The surface covered by this antibody Fv was a patch of loops and adjoining helices, rich in charged side chains, on the methylated-DNA--[protein]-cysteine S-methyltransferase of Anaerococcus.

Target sequence: MKYAFYKSRIGILKFSYDKKIESISLVKKSNALSERTPATDKVFGQIEEYLRGERKEFTIYDLLEIMGTDFQKEVIKELRNIPYGEKSTYKKVAKNINRKKATRAVANAIGRNPFFIIYPCHRVIRSDGKIGGFAYGVEVKRFLLKLES

Starting heavy and light variable domains: VH: EVQLQESGPSLVKPSQTLSLTCSVTGDSITFNFWSWIRKFPGNKLEYMGYILDTGYAKYHPSLKSRISITRDTSKNQHYLQLSSVTTEDTATYYCANLNFGYWGEGTLVTVSA VL: DIVLTQSPATLSVTPGDSVSLSCRASQSVSYFLHWYQQKSHESPRLLIKYASRSVSGIPSRFSGSGSGTDFTLSINSVETEDFGMYFCQQNLNNPWTFGGGTKLEIK

The two are predicted to dock like this:
């Protein structure tokens, strides 16, 4: 497993990759060797464009690999269907993948999303309108929602 | 509930700098983009640029050498500066947040000798 | 720059008619196409966002459709208050651009 680190407006992005990029996470500091590649540069470039309000759709999904169970992959892929500037709910995501009685399991899978921003878990909120949790803190989630509003 | 109001001179001489202020009242914390748009005679609209609440600004390429969009968050104001104006810059200038559909009232600026 | 071409340039109708206004993009803007109305002596008003999404406070007689390069604003049963200019706007690609407008006027 190799890593690449990029400074961004929301903190340091840690890319984890082997052949393809397997996760992108937000960390407090670089704690390993940073080995940037043309692929990690391209994906980071699109994230930076998004954070500047310049990009609203991504074209780099073929550089990513979603790891996990078939259920986890199904949930993460459904996030892509939530349009920019809109919100969905955990219940609606569960319904859309024909798992309407599995809302808690769907929420857990969303919380384990390996590609925040690109697979837009920040667009999923609670049915009561409350923001819900986020792997990198509610303040980052509020920032991403505000950016798209 | 949110209101935007443009202010500045209505007449500017060629080669001078056009300076406008957008004042925002109401809940400005919901805004992420602060935009400037102008409407030319003949109803042509031009998106001039925007500034994010982070301070990042993006400009129309044709204006990039002459335009500056800045902000003062303590005053809840945004500023447009357009240097080296010509009569072709005569237009009604609006500040806006397009994502929420809020526009200022607009201010006509005439560039003439 | 993405050019948005609106047609017709002018549309003369009687109140009660239903109408469709066209906006065509020079390249795909996906669903990032928005519709504005501007009446005389007023600021533009957002009618439809993201091609087809309703906006709070806008009468239900306004609706939008399309994606990619071909977009339509529909007004069912035009009212006298609807006369004015209509603009489409894209915000997918910088620079963000507006269409040339369609004037809706009384016949």
């Amino acid at each position: 497993m190799k890593y690449a680190f990029y400074k961004s407006r929301i903190g340091i992005l840690k890319f984890s990759y082997d052949k393809k990029i397997e996760s992108i996470s937000l960390v407090k500091k670089s704690n390993a060797l940073s080995e940037r590649t043309p692929a990690t540069d391209k994906v980071f470039g699109q994230i930076e464009e998004y954070l500047r309000g310049e990009r609203k759709e991504f074209t780099i999904y073929d550089l990513l690999e979603i790891m996990g169970t078939d259920f986890q992959k199904e949930v993460i892929k459904e996030l892509r269907n939530i349009p920019y500037g809109e919100k969905s709910t955990y219940k609606k995501v569960a319904k859309n993948i024909n798992r309407k009685k599995a809302t808690r399991a769907v929420a857990n899978a969303i919380g384990r999303n390996p590609f925040f921003i690109i697979y837009p878990c920040h667009r999923v909120i609670r049915s009561d309108g409350k923001i819900g949790g986020f792997a990198y803190g509610v303040e980052v989630k509020r920032f991403l929602l505000k950016l798209e509003s | 509930e949110v209101q935007l109001q443009e202010s500045g001179p209505s007449l500017v001489k060629p080669s001078q700098t056009l300076s406008l202020t957008c004042s925002v009242t109401g809940d400005s914390i919901t805004f992420n983009f602060w935009s400037w748009i102008r409407k030319f005679p003949g109803n042509k609209l031009e998106y001039m640029g925007y500034i994010l609440d982070t301070g990042y600004a993006k400009y129309h390429p044709s204006l990039k050498s002459r335009i500056s969009i800045t902000r003062d968050t303590s005053k809840n104001q945004h500023y447009l500066q357009l240097s080296s104006v010509t009569t072709e810059d005569t237009a009604t200038y609006y500040c806006a947040n397009l994502n929420f559909g809020y526009w200022g009232e607009g201010t006509l600026v005439t560039v003439s000798a | 720059d993405i050019v948005l071409t609106q047609s017709p340039a002018t549309l003369s109708v009687t109140p009660g008619d239903s109408v469709s206004l066209s906006c065509r993009a020079s390249q795909s803007v996906s669903y990032f196409l928005h519709w504005y109305q501007q009446k005389s002596h007023e600021s533009p008003r957002l009618l439809i966002k993201y091609a087809s999404r309703s906006v709070s406070g806008i009468p239900s007689r306004f609706s939008g459709s399309g994606s990619g390069t071909d977009f339509t604003l529909s007004i069912n049963s035009v009212e006298t208050e609807d006369f004015g200019m209509y603009f489409c706007q894209q915000n997918l690609n910088n620079p963000w651009t507006f269409g040339g407008g369609t004037k809706l006027e009384i016949k």

Residues are numbered sequentially along each chain, not by an antibody scheme; binder residues are labelled heavy or light, and all others belong to the target. Each candidate carried one or more swaps on the baseline, the best design up to that point. All structures and binding changes were computed, and none was checked by measurement.

## Candidate 1: light N94→D

Incorporating light N94→D was predicted to reduce affinity. The asparagine, in CDR-L3, had only grazed E54. The candidate could not be placed reliably on the target, so its contacts were unknown, but a new negative charge near a glutamate may have been repelled. The baseline stood.

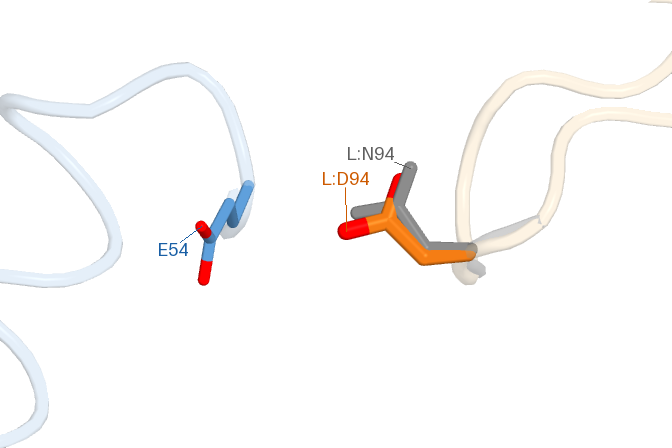
Light N94→D near target E54, overlaid on the baseline pose, with the old side chain gray, the new one orange and the target blue. These views use one predicted model apiece and draw its polar contacts as dashes; the discussion ignores those that don't recur across predictions.

## Candidate 2: light S30→T

For light S30→T, the predicted consequence for complex formation was a loss. The serine in CDR-L1 had hydrogen-bonded to E57. Threonine retained a hydroxyl, but its added methyl group may have made that bond harder to orient, although the modelled complex was too uncertain to show this. Serine stayed.

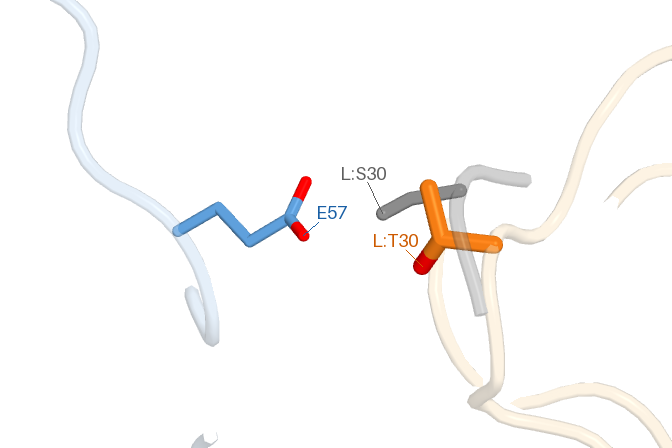
Light S30→T beside target E57.

## Candidate 3: light Y50→L

Introducing light Y50→L lowered the computed affinity, and the swap was dropped. The CDR-L2 tyrosine had rested against G85, where the absence of a side chain left the backbone accessible. No dependable structure emerged with leucine, whose branched shape plausibly covered that backbone less well than a flat ring.

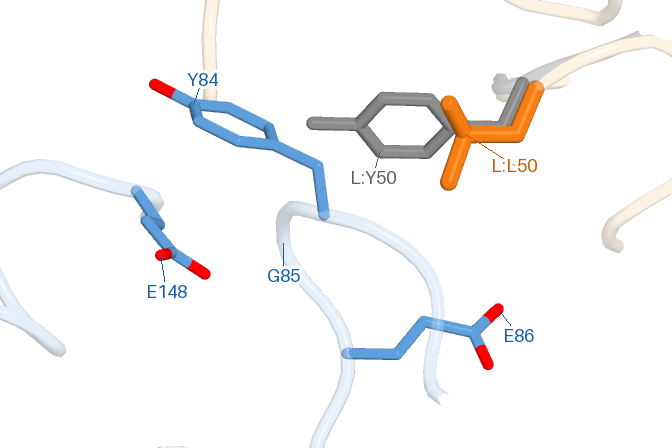
Light Y50→L overlaid on the baseline pose, with target Y84, G85, E86 and E148.

## Candidate 4: heavy N32→D and light S30→K

Incorporating heavy N32→D together with light S30→K was predicted to boost affinity. In CDR-H1, heavy N32 had merely brushed K146 and L147, whereas the aspartate formed a salt bridge with K146. The new lysine lay against E57 and replaced the serine's hydrogen bond with a salt bridge. Elsewhere, heavy Y50 gained a hydrogen bond to E54, and light L92 settled against K56.

Each swap set an opposite charge beside a charged target residue, a likely source of the gain, but neither was tested alone. Both entered the baseline.

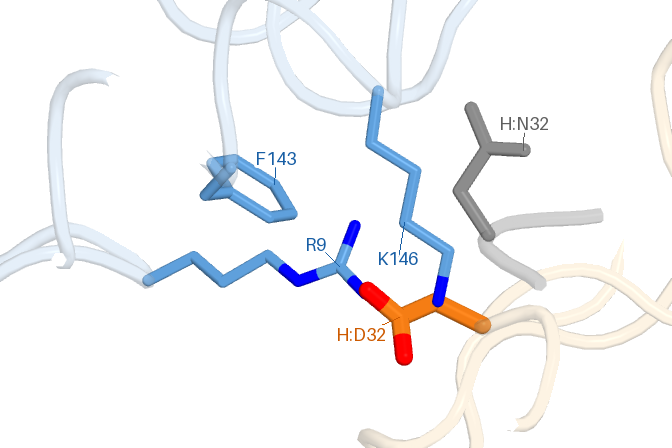
Heavy N32→D with target R9, F143 and K146, the earlier binder overlaid on the new pose.

## Candidate 5: heavy K58→R

Heavy K58→R made essentially no difference to predicted complex formation. At this CDR-H2 position, both lysine and arginine lay against E54 and formed a salt bridge with it, suggesting that either positive side chain could serve. The bridge between heavy D32 and K146 was absent from the new model, with no evident net cost. The baseline kept lysine.

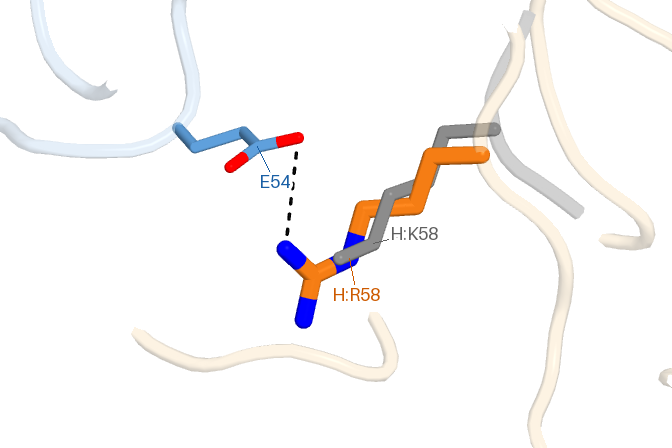
Heavy K58→R beside target E54.

## Candidate 6: light F32→L

Introducing light F32→L sharply lowered the expected affinity. The CDR-L1 phenylalanine had packed against both K56 and Y84. Leucine was also hydrophobic, so the broad face of the ring probably mattered, though the candidate yielded no trustworthy arrangement to confirm it. Phenylalanine was retained.

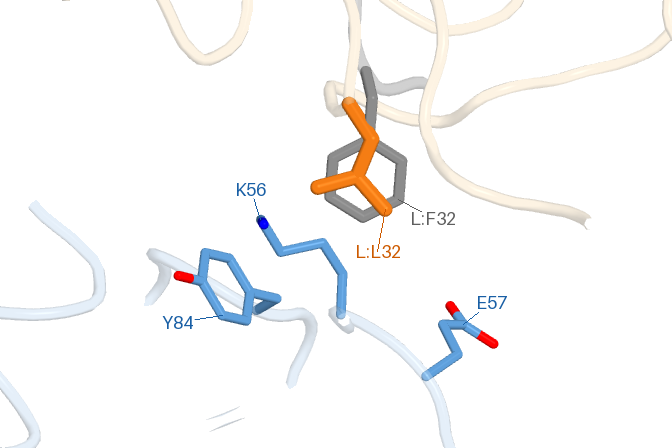
Light F32→L with target K56, E57 and Y84.

## Candidate 7: heavy Y50→L

Incorporating heavy Y50→L was predicted to reduce affinity greatly, and the baseline was unchanged. This CDR-H2 tyrosine had hydrogen-bonded to the backbone of R52 and to E54. The candidate's placement was uncertain, but a leucine side chain could make neither bond, which offered a reasonable explanation.

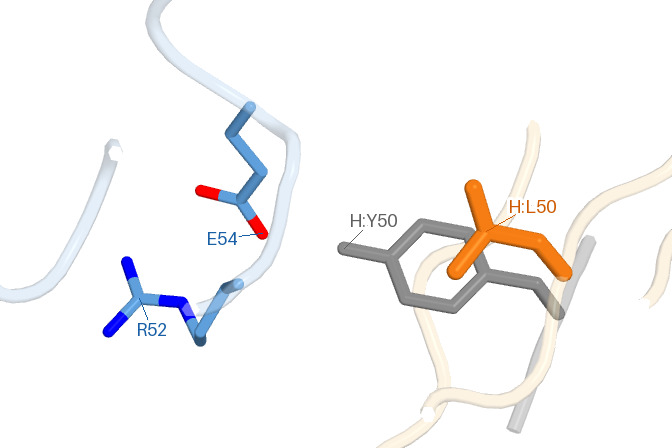
Heavy Y50→L with target R52 and E54.

## Candidate 8: light L92→V

For light L92→V, the computed effect on complex formation was a large loss. The CDR-L3 leucine had leaned on K56, a residue with a long hydrocarbon stem suited to nonpolar contact. Valine, shorter and branched nearer the backbone, may have failed to reach it; no reliable model settled the question. Leucine remained.

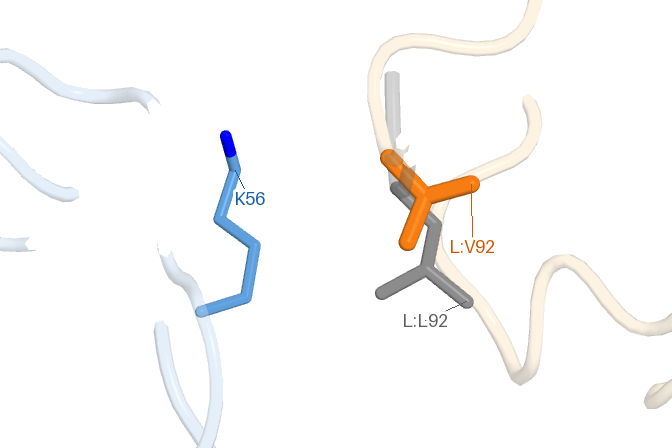
Light L92→V overlaid on the baseline pose, beside target K56.

## Candidate 9: heavy G101→E

Introducing heavy G101→E raised the predicted affinity. Neither glycine nor glutamate at this CDR-H3 position made a persistent contact with the target, so the contacts did not explain the gain. An effect on loop shape or overall charge was possible. The glutamate joined the baseline.

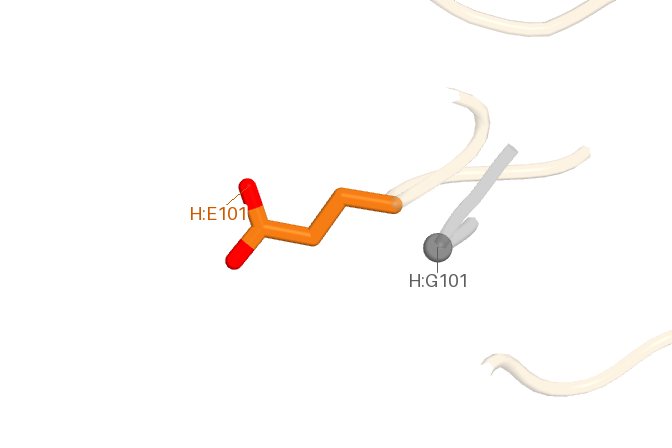
Heavy G101→E, with no target residue near enough to draw.

## Candidate 10: heavy Y56→M

Incorporating heavy Y56→M was predicted to weaken binding severely. The CDR-H2 tyrosine had lain against R52 while hydrogen-bonding to E54. Flexible methionine offered neither a flat ring nor a hydroxyl, and probably filled both roles poorly, although its position could not be established. The swap was discarded.

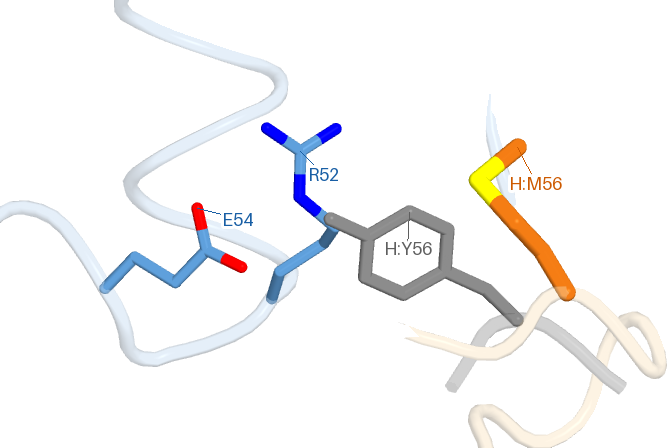
Heavy Y56→M with target R52 and E54.

## Candidate 11: light R53→F

The modelled consequence of light R53→F was a large loss in complex formation, so arginine stayed. From CDR-L2 it had hydrogen-bonded to the backbone of G85 and rested against E86. The new complex was poorly defined, but removing a hydrogen-bond donor and a positive charge beside an acidic residue was a likely cause.

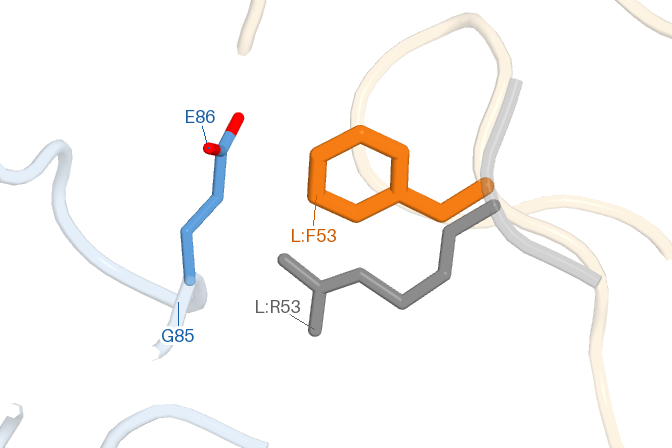
Light R53→F with target G85 and E86.

## Candidate 12: heavy F33→I

Introducing heavy F33→I raised the computed affinity. The CDR-H1 phenylalanine had touched R52 and L147, while isoleucine kept only the R52 contact. The salt bridge from heavy K58 to E54, which came and went between models, reappeared. Meanwhile, heavy Y50 lost its hydrogen bond to the R52 backbone, and heavy Y56 lost its bond to E54.

The smaller side chain may have let its neighbours settle differently, but this mixed exchange did not clearly account for the gain. Isoleucine was carried forward.

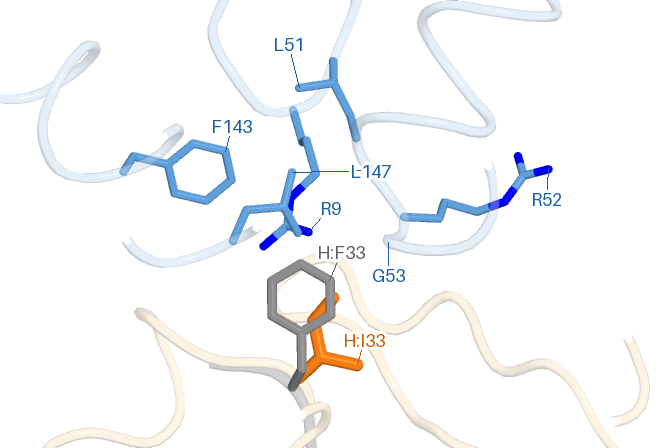
Heavy F33→I among target R9, L51, R52, G53, F143 and L147.

## Candidate 13: light N94→D

Incorporating light N94→D, now on the updated baseline, was again predicted to reduce affinity. Asparagine had made marginal contact with E54, and aspartate held no lasting contact with the target. The same result in two backgrounds supported the inference that negative charge was unwelcome near E54. The swap was set aside.

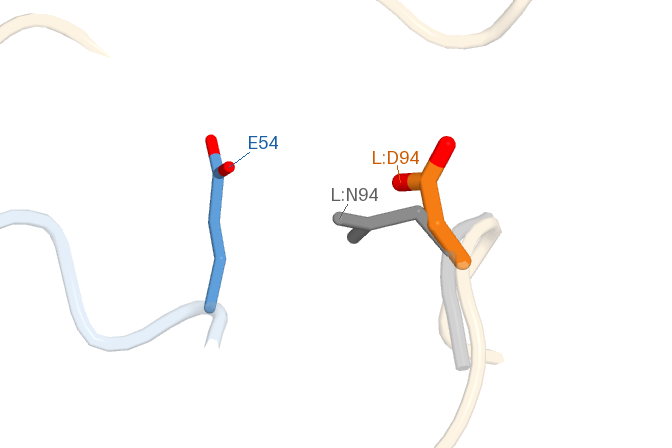
Light N94→D near target E54.

## Candidate 14: light Y31→I

For light Y31→I, the expected consequence for complex formation was a loss. The CDR-L1 tyrosine had packed against P83 and hydrogen-bonded to the backbone of Y84. Isoleucine sustained neither contact, presumably because it was shorter and lacked a polar tip. The baseline kept tyrosine.

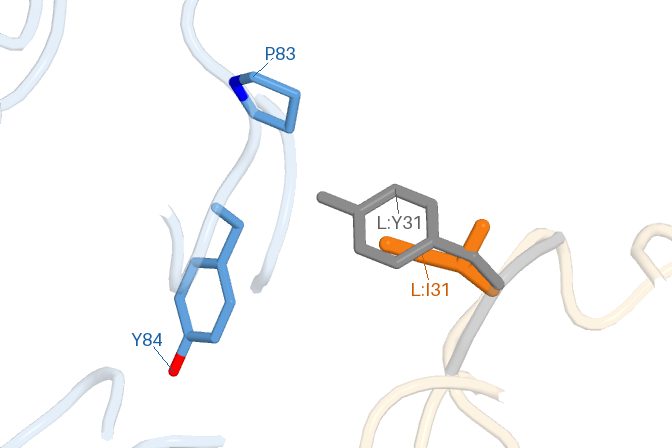
Light Y31→I with target P83 and Y84.

## Candidate 15: light N94→F

Introducing light N94→F raised the modelled affinity. The asparagine's faint contact with E54 disappeared, and phenylalanine made no stable target contact of its own. However, light W96 now lay against E54, and heavy F31 gained a backbone hydrogen bond to R9. The benefit therefore seemed indirect: a bulky, neutral ring may have adjusted the fit without bringing aspartate's charge near E54. This candidate became the baseline.

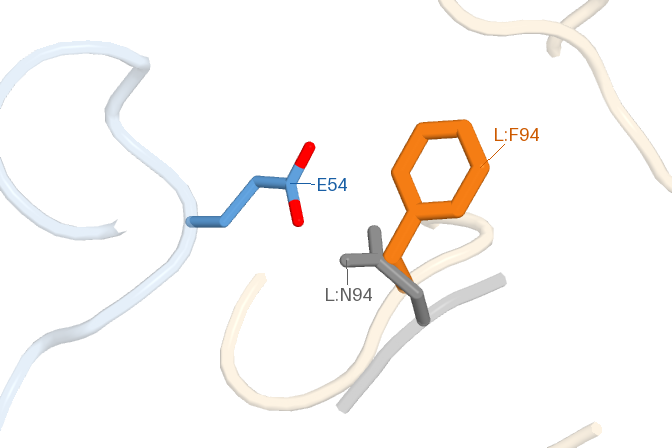
Light N94→F near target E54.

## Candidate 16: heavy K58→I

Incorporating heavy K58→I was predicted to cut affinity steeply. Lysine had packed against E54 and formed a salt bridge with it, despite lying near the like charge of R52. Isoleucine touched only R52. Heavy Y50 regained its bond to the R52 backbone but lost the one to E54, heavy F31 lost its bond to R9, and heavy I33 came away from R52.

Since arginine had been tolerated here, a positive partner for E54 appeared to matter more than relief from repulsion by R52. Lysine was retained.

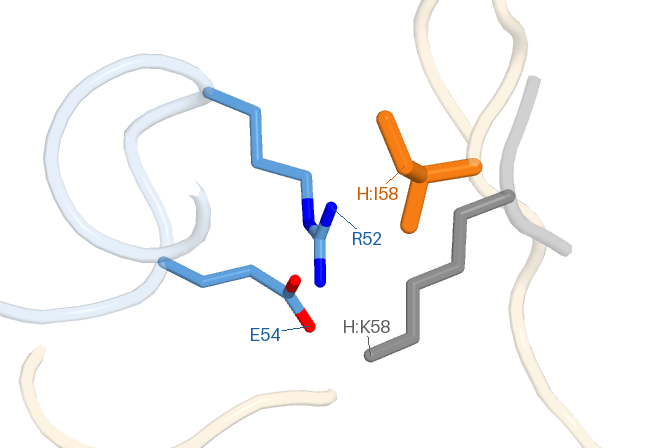
Heavy K58→I with target R52 and E54.

## The resulting design and the target's preferences

Candidate 15 was the best design overall, with predicted binding far better than that of the starting Fv. It carried heavy N32→D, heavy F33→I, heavy G101→E, light S30→K and light N94→F.

Final sequences: VH: EVQLQESGPSLVKPSQTLSLTCSVTGDSITFDIWSWIRKFPGNKLEYMGYILDTGYAKYHPSLKSRISITRDTSKNQHYLQLSSVTTEDTATYYCANLNFEYWGEGTLVTVSA VL: DIVLTQSPATLSVTPGDSVSLSCRASQSVKYFLHWYQQKSHESPRLLIKYASRSVSGIPSRFSGSGSGTDFTLSINSVETEDFGMYFCQQNLNFPWTFGGGTKLEIK

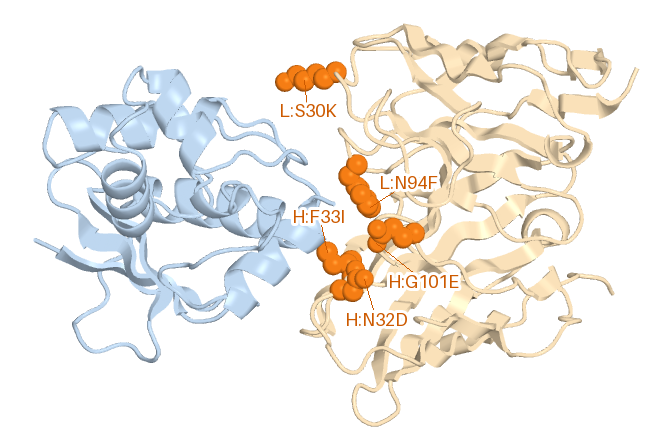
The whole final complex, with the target pale blue, the binder pale orange and the side chains that differ from the start as orange spheres.

The predictions favored a binder that met the target's charges with opposite ones: lysine or arginine at heavy 58 for E54 and, tested as a pair, lysine at light 30 for E57 and aspartate at heavy 32 for K146. In the final model, heavy D53 likewise paired with R9. Arginine was preferred to phenylalanine at light 53, beside G85 and E86.

Around those charges, the models favored tyrosines at heavy 50 and heavy 56 for R52 and E54, and the rings of light Y31, light F32 and light Y50 along the loop from P83 to G85. Light 92 did better with the reach of leucine toward K56. Isoleucine at heavy 33, glutamate at heavy 101 and phenylalanine at light 94 also helped, for less evident reasons.

The predictions argued against aspartate at light 94, threonine at light 30, and nonpolar replacements for heavy K58 or light R53. They also disfavored exchanging the contacting rings for nonaromatic side chains, with heavy 33 the sole exception among those tried.